# Side-chain replacements in a minibinder against a CYTH domain protein

The target is a CYTH domain-containing protein from Oscillospiraceae.

Target sequence: MNYEIERKFLVKEFDEKLAKDKVKIKQGYILSGNGKVVRVRTFNDKGYMTVKFRKTNIKRLEYEYEIPYDDALSLLENTCDGKVLEKTRYIYYYKDKKWEIDVFEGKNSGIILAEIELQNENEEFEIPEFVICEVTNDNRYSNHNLAKR

Starting minibinder: GGDDDGGDSRYNRIMSIFNDRKDELDDLDAIVEELFDIADKKYEKGKISEKVKEALGKILEDLEEDVSKEKKEVEAKEKEAEAKHNQ

In silico complex, binder last:
């Protein structure tokens, strides 16, 4: 049984002084729908293009390629039809668990999401007090839907 | 032997893996073609520059080459498995 599990939470506010590290992310979608996604994104000064597709309801395939940063920026500006999001991702450790706190910017300003990746469904973790509620299965907070806004 | 379900079952599993991978590679080819079409249309409409079209084109050509190489590898492994099974 494969156990890559991510839980996602809505956050009211986050004190960036709590973070160990941060990265600026821009992410956009060249093609999306019918089980296919072509995504471009930057992590600070690095660029990537990702191709994802779903073969079945449970099988997802992903191929990621590093591309020149300036090309990634140009593609984000010119090929995504405004389906782009921007966020700063903070790396935060809470009771020895790594959390990623995404503070969204631009058209998604005011949204803050916390994510934790689990080794299996039964992994125990404590929820930081700044969390409002779990939104793991709320598609309004998927990166794709936030980019489309 | 004629009743060796272990051999045929393993062969069928192996061939299913090859078929699944070939389907994945065909899906990637289709996406590459769709992205070339998107780039062409955006360029024709003046929405992207020639420089942007060429950058995306280079990325797509590299992906296309990688897919082609992997298709050849899968086909070679498939032929090897078929030959061994038919001995």
């Amino acid at each position: 049984m494969n156990y890559e599990i991510e839980r996602k939470f809505l956050v009211k506010e986050f004190d960036e002084k709590l973070a160990k590290d941060k990265v600026k992310i821009k992410q956009g979608y060249i093609l999306s729908g019918n089980g296919k996604v072509v995504r471009v994104r930057t992590f600070n000064d690095k660029g990537y293009m990702t191709v994802k597709f779903r073969k079945t309801n449970i099988k997802r395939l992903e191929y990621e390629y590093e591309i020149p940063y300036d090309d990634a920026l140009s593609l984000l500006e010119n090929t995504c039809d405004g389906k782009v999001l921007e966020k700063t991702r903070y790396i935060y450790y809470y009771k020895d668990k790594k959390w990623e706190i995404d503070v969204f910017e631009g058209k998604n300003s005011g949204i803050i999401l916390a994510e934790i990746e689990l080794q299996n469904e039964n992994e125990e973790f404590e929820i930081p007090e700044f969390v409002i509620c779990e939104v793991t299965n709320d598609n309004r907070y998927s990166n794709h839907n936030l980019a489309k806004r | 032997g004629g009743d060796d379900d272990g051999g045929d079952s393993r062969y069928n599993r192996i061939m299913s893996i090859f078929n699944d991978r070939k389907d994945e590679l065909d899906d990637l080819d289709a996406i590459v073609e769709e992205l070339f079409d998107i780039a062409d249309k955006k360029y024709e409409k003046g929405k992207i520059s020639e420089k942007v079209k060429e950058a995306l084109g280079k990325i797509l050509e590299d992906l296309e080459e990688d897919v082609s190489k992997e298709k050849k590898e899968v086909e070679a492994k498939e032929k090897e498995a078929e030959a061994k099974h038919n001995q």

All structures and effects on binding described here are computed predictions, not measurements.

## V67L

The V67L mutant ranks about the same as the starting design, which remains the running best. Position 67 lies in the binder's second helix, and neither valine nor the longer leucine keeps a steady hold on the target from there.

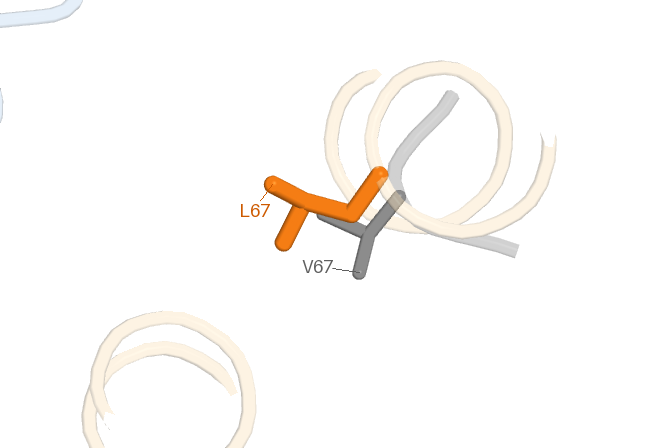
V67L, with the old side chain in gray and the new in orange; target residues, blue in other close-ups, are too distant to be drawn. Dashes in these pictures mark polar contacts in a single prediction; the text counts only contacts that most of the models share.

## E24A

With E24A, in the first helix, the ranking hardly moves, and the replacement is not kept. Glu24 forms a salt bridge with the target's Lys59 and lies against its Phe53, Lys55 and Leu61. Alanine retains the hydrophobic partners and gives up the lysines, suggesting that this charge pairing is dispensable.

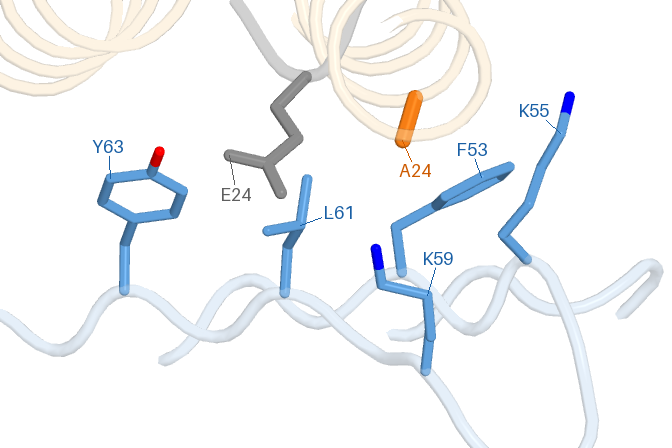
E24A beside target residues Phe53, Lys55, Lys59 and Leu61.

## I48F and D66P

Together, I48F and D66P rank far worse than the running best. Ile48, in a binder loop, originally rests on the target's Asn78, while Asp66 in the second helix only grazes the target's Tyr65. The mutant cannot be placed reliably, so its contacts are unknown. Proline may disrupt the helix, but the bulkier phenylalanine could also be responsible.

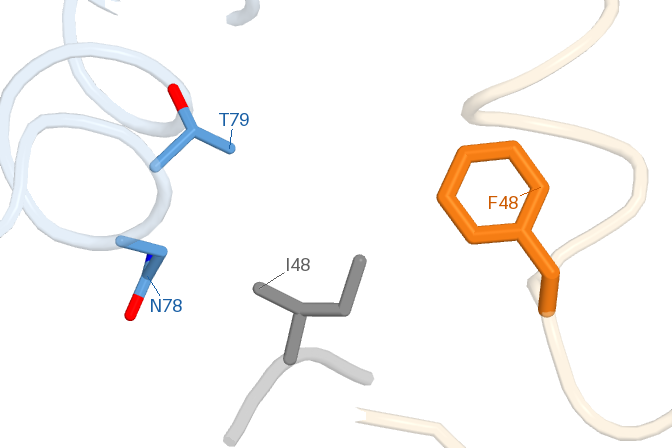
I48F overlaid on the earlier pose, near target residues Asn78 and Thr79.

## V74A

V74A leaves the ranking essentially unchanged and is set aside. Neither side chain at this second-helix position makes lasting contact with the target, so trimming the valine probably removes nothing the interface uses.

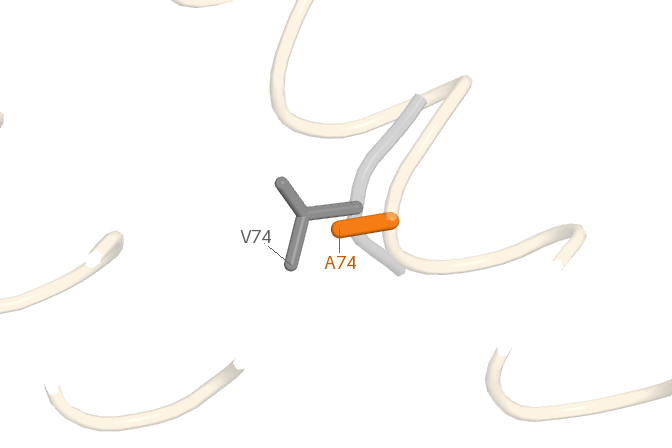
V74A, with the old binder overlaid on the new pose and no target residue near enough to draw.

## L63M

The L63M mutant ranks better and becomes the running best. From the second helix, Leu63 touches the target's Tyr65, whereas Met63 also reaches the target's Tyr63. Methionine is unbranched and flexible, and its sulfur interacts well with aromatic rings, which may help it settle against these strand tyrosines.

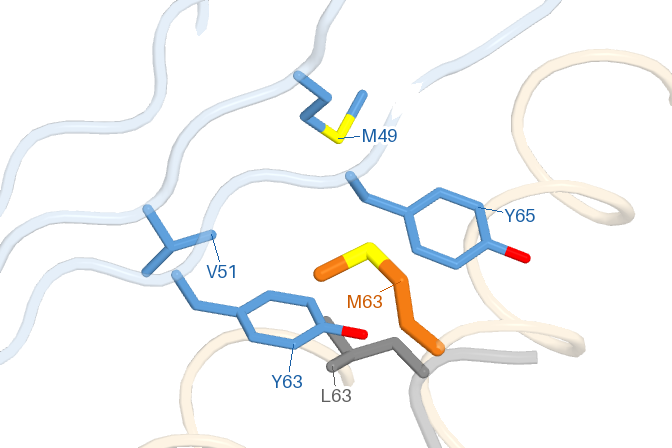
L63M among target residues Met49, Val51, Tyr63 and Tyr65.

## L28K and L35I

Combining L28K with L35I gives a mutant that ranks far worse. In the running best, both first-helix leucines lie on the target's strands, Leu28 against its Val51 and Tyr63, and Leu35 against its Val38. No dependable pose emerges for the mutant. Burying a lysine charge on this hydrophobic surface is a plausible cost, though it cannot be separated from that of the β-branched isoleucine.

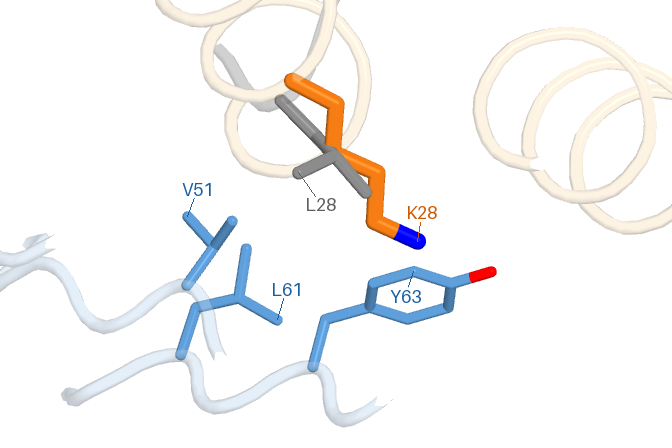
L28K overlaid on the earlier pose, with target residues Val51, Leu61 and Tyr63.

## D27I and V67L

D27I with V67L ranks far better, and both join L63M in the running best. In the first helix, Asp27 touches the target's Phe53 and pairs with its Lys55. Isoleucine trades that salt bridge for hydrophobic packing across the target's Phe53 and Leu61. The binder's Leu67 now meets the target's Tyr63, where valine had no steady partner. Elsewhere, the binder's Leu28 gains the target's Leu61, and the binder's Met63 gains the target's Met49.

The earlier neutral result for V67L hints that D27I matters more. That mutant lacked Met63, however, so the replacements may be working together.

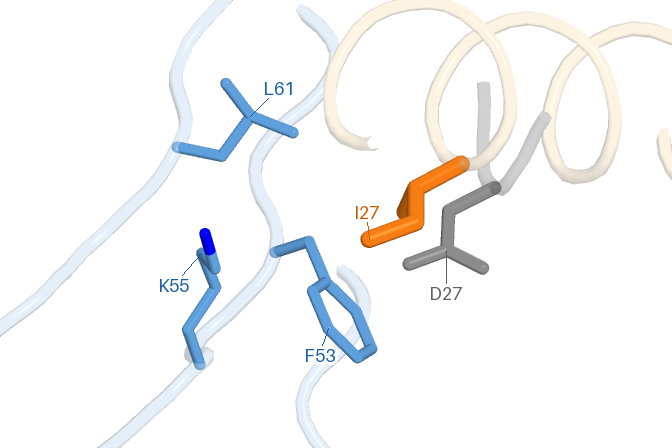
D27I next to target residues Phe53, Lys55 and Leu61.

## I31D

I31D ranks far worse than the new running best. Ile31, in the first helix, sits against the target's Lys36, Val51 and Phe53. Aspartate forms a salt bridge with that lysine but loses the hydrophobic partners, and the binder takes a different pose. The new charge pair apparently cannot substitute for nonpolar packing here.

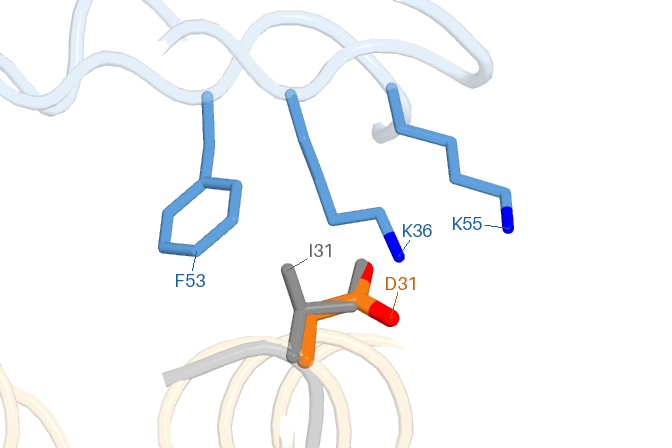
I31D, with the old binder overlaid on the new pose, near target residues Lys36, Phe53 and Lys55.

## V52L

The V52L mutant also ranks far worse. Val52, in the second helix, leans on the target's Asn78. Leucine instead contacts the target's Ile67, Asp71 and Leu75, with the binder in an altered pose. The longer side chain may not fit the original arrangement, so its new neighbors need not mean a better interface.

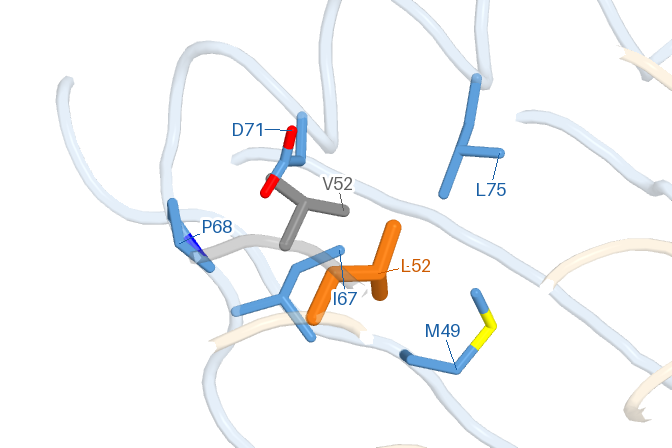
V52L, with the old binder overlaid on the new pose, near target residues Ile67, Asp71 and Leu75.

## I59V and D62E

With I59V and D62E in the second helix, the design ranks far worse. Ile59 contacts the target's Met49, Ile67 and Asp71; the smaller valine keeps only Met49 of these and picks up the target's Tyr65. The binder's Asp62 rests on that tyrosine, which glutamate merely brushes. The binder's Met63 and Leu67 also lose the target's Met49 and Tyr63, respectively. Both replacements are conservative, yet together they appear to loosen packing along the helix.

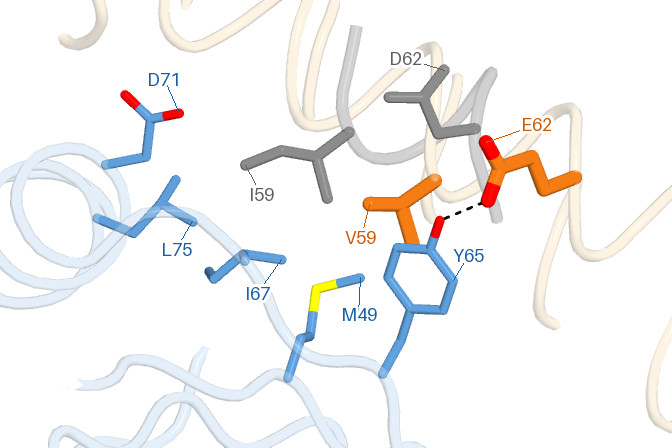
I59V and D62E with target residues Met49, Tyr65, Ile67 and Asp71.

## M63L

Restoring leucine through M63L ranks far worse. The binder's Met63 spans the target's Met49, Tyr63 and Tyr65, while leucine holds only Tyr65. In the other helix, the binder's Ile27 and Leu28 both lose the target's Leu61. This single replacement supports the idea that methionine's reach helps seat both helices.

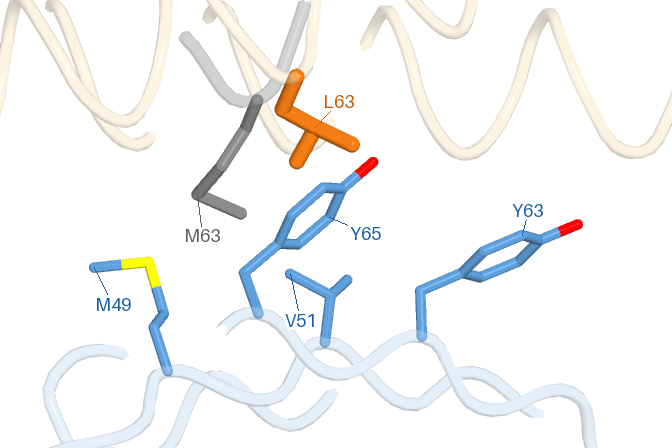
M63L facing target residues Met49, Val51, Tyr63 and Tyr65.

## K42N and L56E

The mutant carrying K42N and L56E ranks far worse. Lys42, in the first helix, lies along the target's Thr79 and pairs with its Asp81. Asparagine loses the salt bridge and scarcely reaches the threonine, although the binder's Lys47 takes over the pairing. In the second helix, Glu56 touches the target's Leu75 as leucine did, but puts a charge against a nonpolar side chain. Either change could account for the drop.

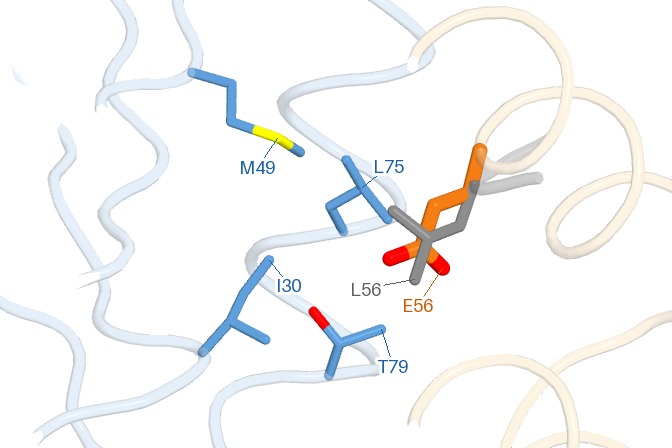
L56E near target residues Ile30, Met49, Leu75 and Thr79.

## L56W and D66I

L56W paired with D66I ranks far worse. Where Leu56 contacts the target's Leu75, tryptophan extends to its Ile30 and Thr79 as well. The binder's Asp66 by now hydrogen-bonds to the target's Tyr63; isoleucine cannot, and keeps only the contact with the target's Tyr65. The binder's Ile27 and Leu28 lose the target's Leu61, and its Leu67 loses the target's Tyr63. The added bulk, the missing hydrogen bond or both may unsettle the fit.

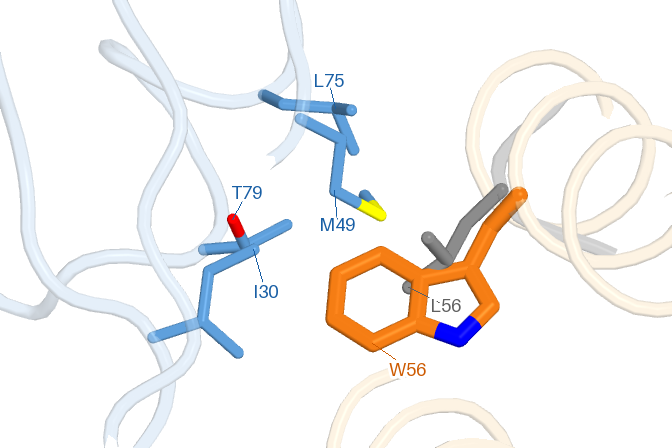
L56W amid target residues Ile30, Met49, Leu75 and Thr79.

## I59L and L67M

Introducing I59L and L67M makes the design rank far worse. The running best has Ile59 against the target's Met49, Ile67 and Asp71, and Leu67 against the target's Tyr63. The mutant's placement is too uncertain for contacts to explain the result. Both replacements stay hydrophobic, which suggests that shape matters at one or both positions.

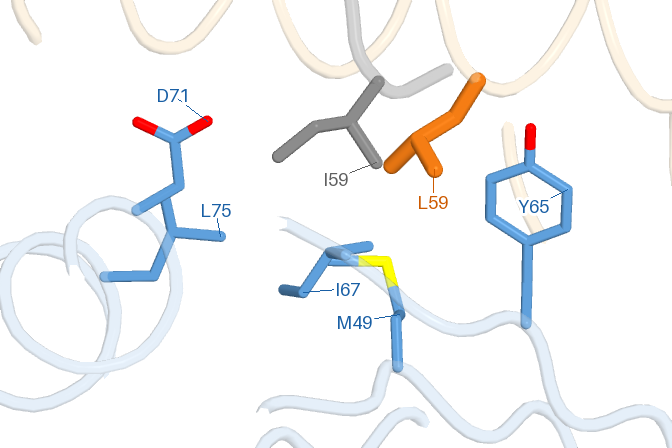
I59L overlaid on the earlier pose, with target residues Met49, Tyr65, Ile67 and Asp71.

## A55L and G57T

A55L and G57T, both in the second helix, together rank better and enter the running best. Ala55 hardly reaches the target's Asp71, whereas leucine settles against both Asp71 and Leu75 on the target's helix. The binder's Leu35 also gains the target's Leu31. Position 57 has no steady target contact before or after. Leucine's added packing is a plausible cause, but replacing a flexible glycine could also steady the binder, and neither replacement is tested alone.

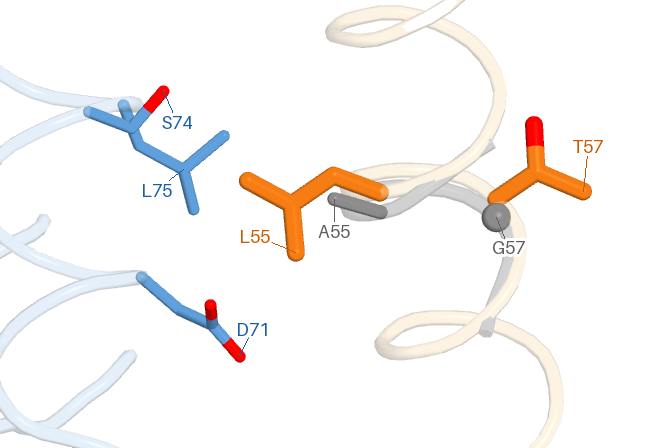
A55L and G57T with target residues Asp71, Ser74 and Leu75.

## E24N

E24N ranks about level with the running best and is not carried forward. The binder's Glu24 now pairs with the target's Lys55 and touches its Leu61. Asparagine keeps the packing and hydrogen-bonds to the lysine, which gains a salt bridge from the binder's Asp20. As with alanine, a charge at position 24 seems unnecessary.

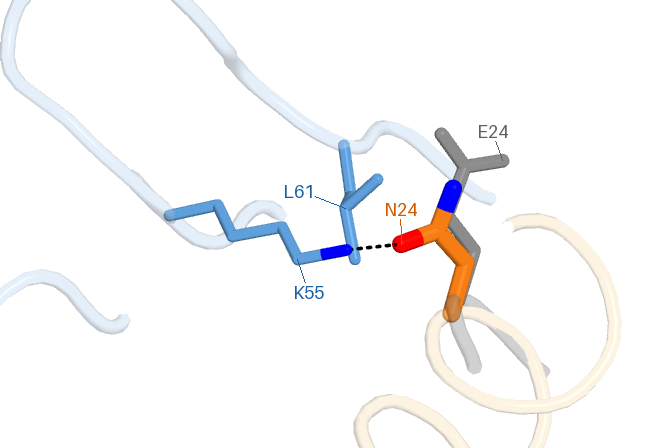
E24N beside target residues Lys55 and Leu61.

## I48Q and M63I

The I48Q and M63I mutant ranks far worse. In the binder's loop, Ile48 skims the target's Asn78 and Thr79, while glutamine finds no steady partner. Ile63 keeps the target's Tyr65 and gains its Val51, but loses its Met49 and Tyr63. The hydrogen bond from the binder's Asp66 disappears, as does the packing of its Ile27 and Leu28 on the target's Leu61. The resemblance to M63L points toward position 63, without excluding a cost from I48Q.

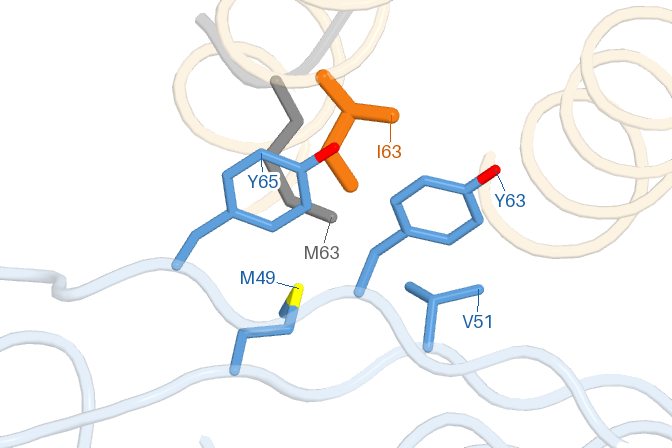
M63I among target residues Met49, Val51, Tyr63 and Tyr65.

## D27I, A55L, G57T, L63M and V67L combined

The best design overall carries these five replacements. It ranks far better than the start, and its interface is predicted with confidence.

Final sequence: GGDDDGGDSRYNRIMSIFNDRKDELDILDAIVEELFDIADKKYEKGKISEKVKELLTKILEDMEEDLSKEKKEVEAKEKEAEAKHNQ

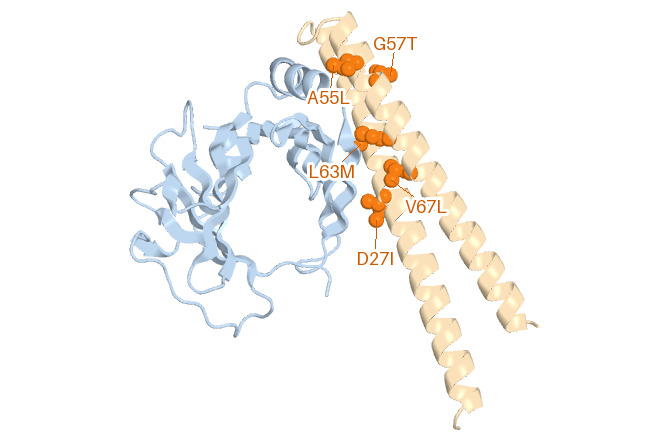
The final complex, with the target in pale blue, the binder in pale orange and side chains that differ from the start as orange spheres.

The predictions favor a closely fitted hydrophobic face across the target's strands. On the binder's first helix, Ile27, Leu28 and Ile31 cover the target's Val51, Phe53 and Leu61, while Leu35 meets the target's Leu31 and Val38. On the second, Ile59, Met63 and Leu67 cover the target's Met49, Tyr63, Tyr65 and Ile67, with the clearest evidence for flexible methionine at 63. Against the target's helix, the favored binder residues are a compact Val52 and leucines at 55 and 56.

The best design also keeps polar links from its Glu34, Lys42 and Asp66 to the target's Lys36, Asp81 and Tyr63, respectively, though none is tested alone. Binder positions 24 and 74 tolerate the replacements tried. The predictions disfavor aspartate at 31 and leucine at 52 or 63. On the less certain evidence of paired replacements, they also argue against charges at 28 or 56, tryptophan at 56, reshaping Ile59, and proline or isoleucine at 66.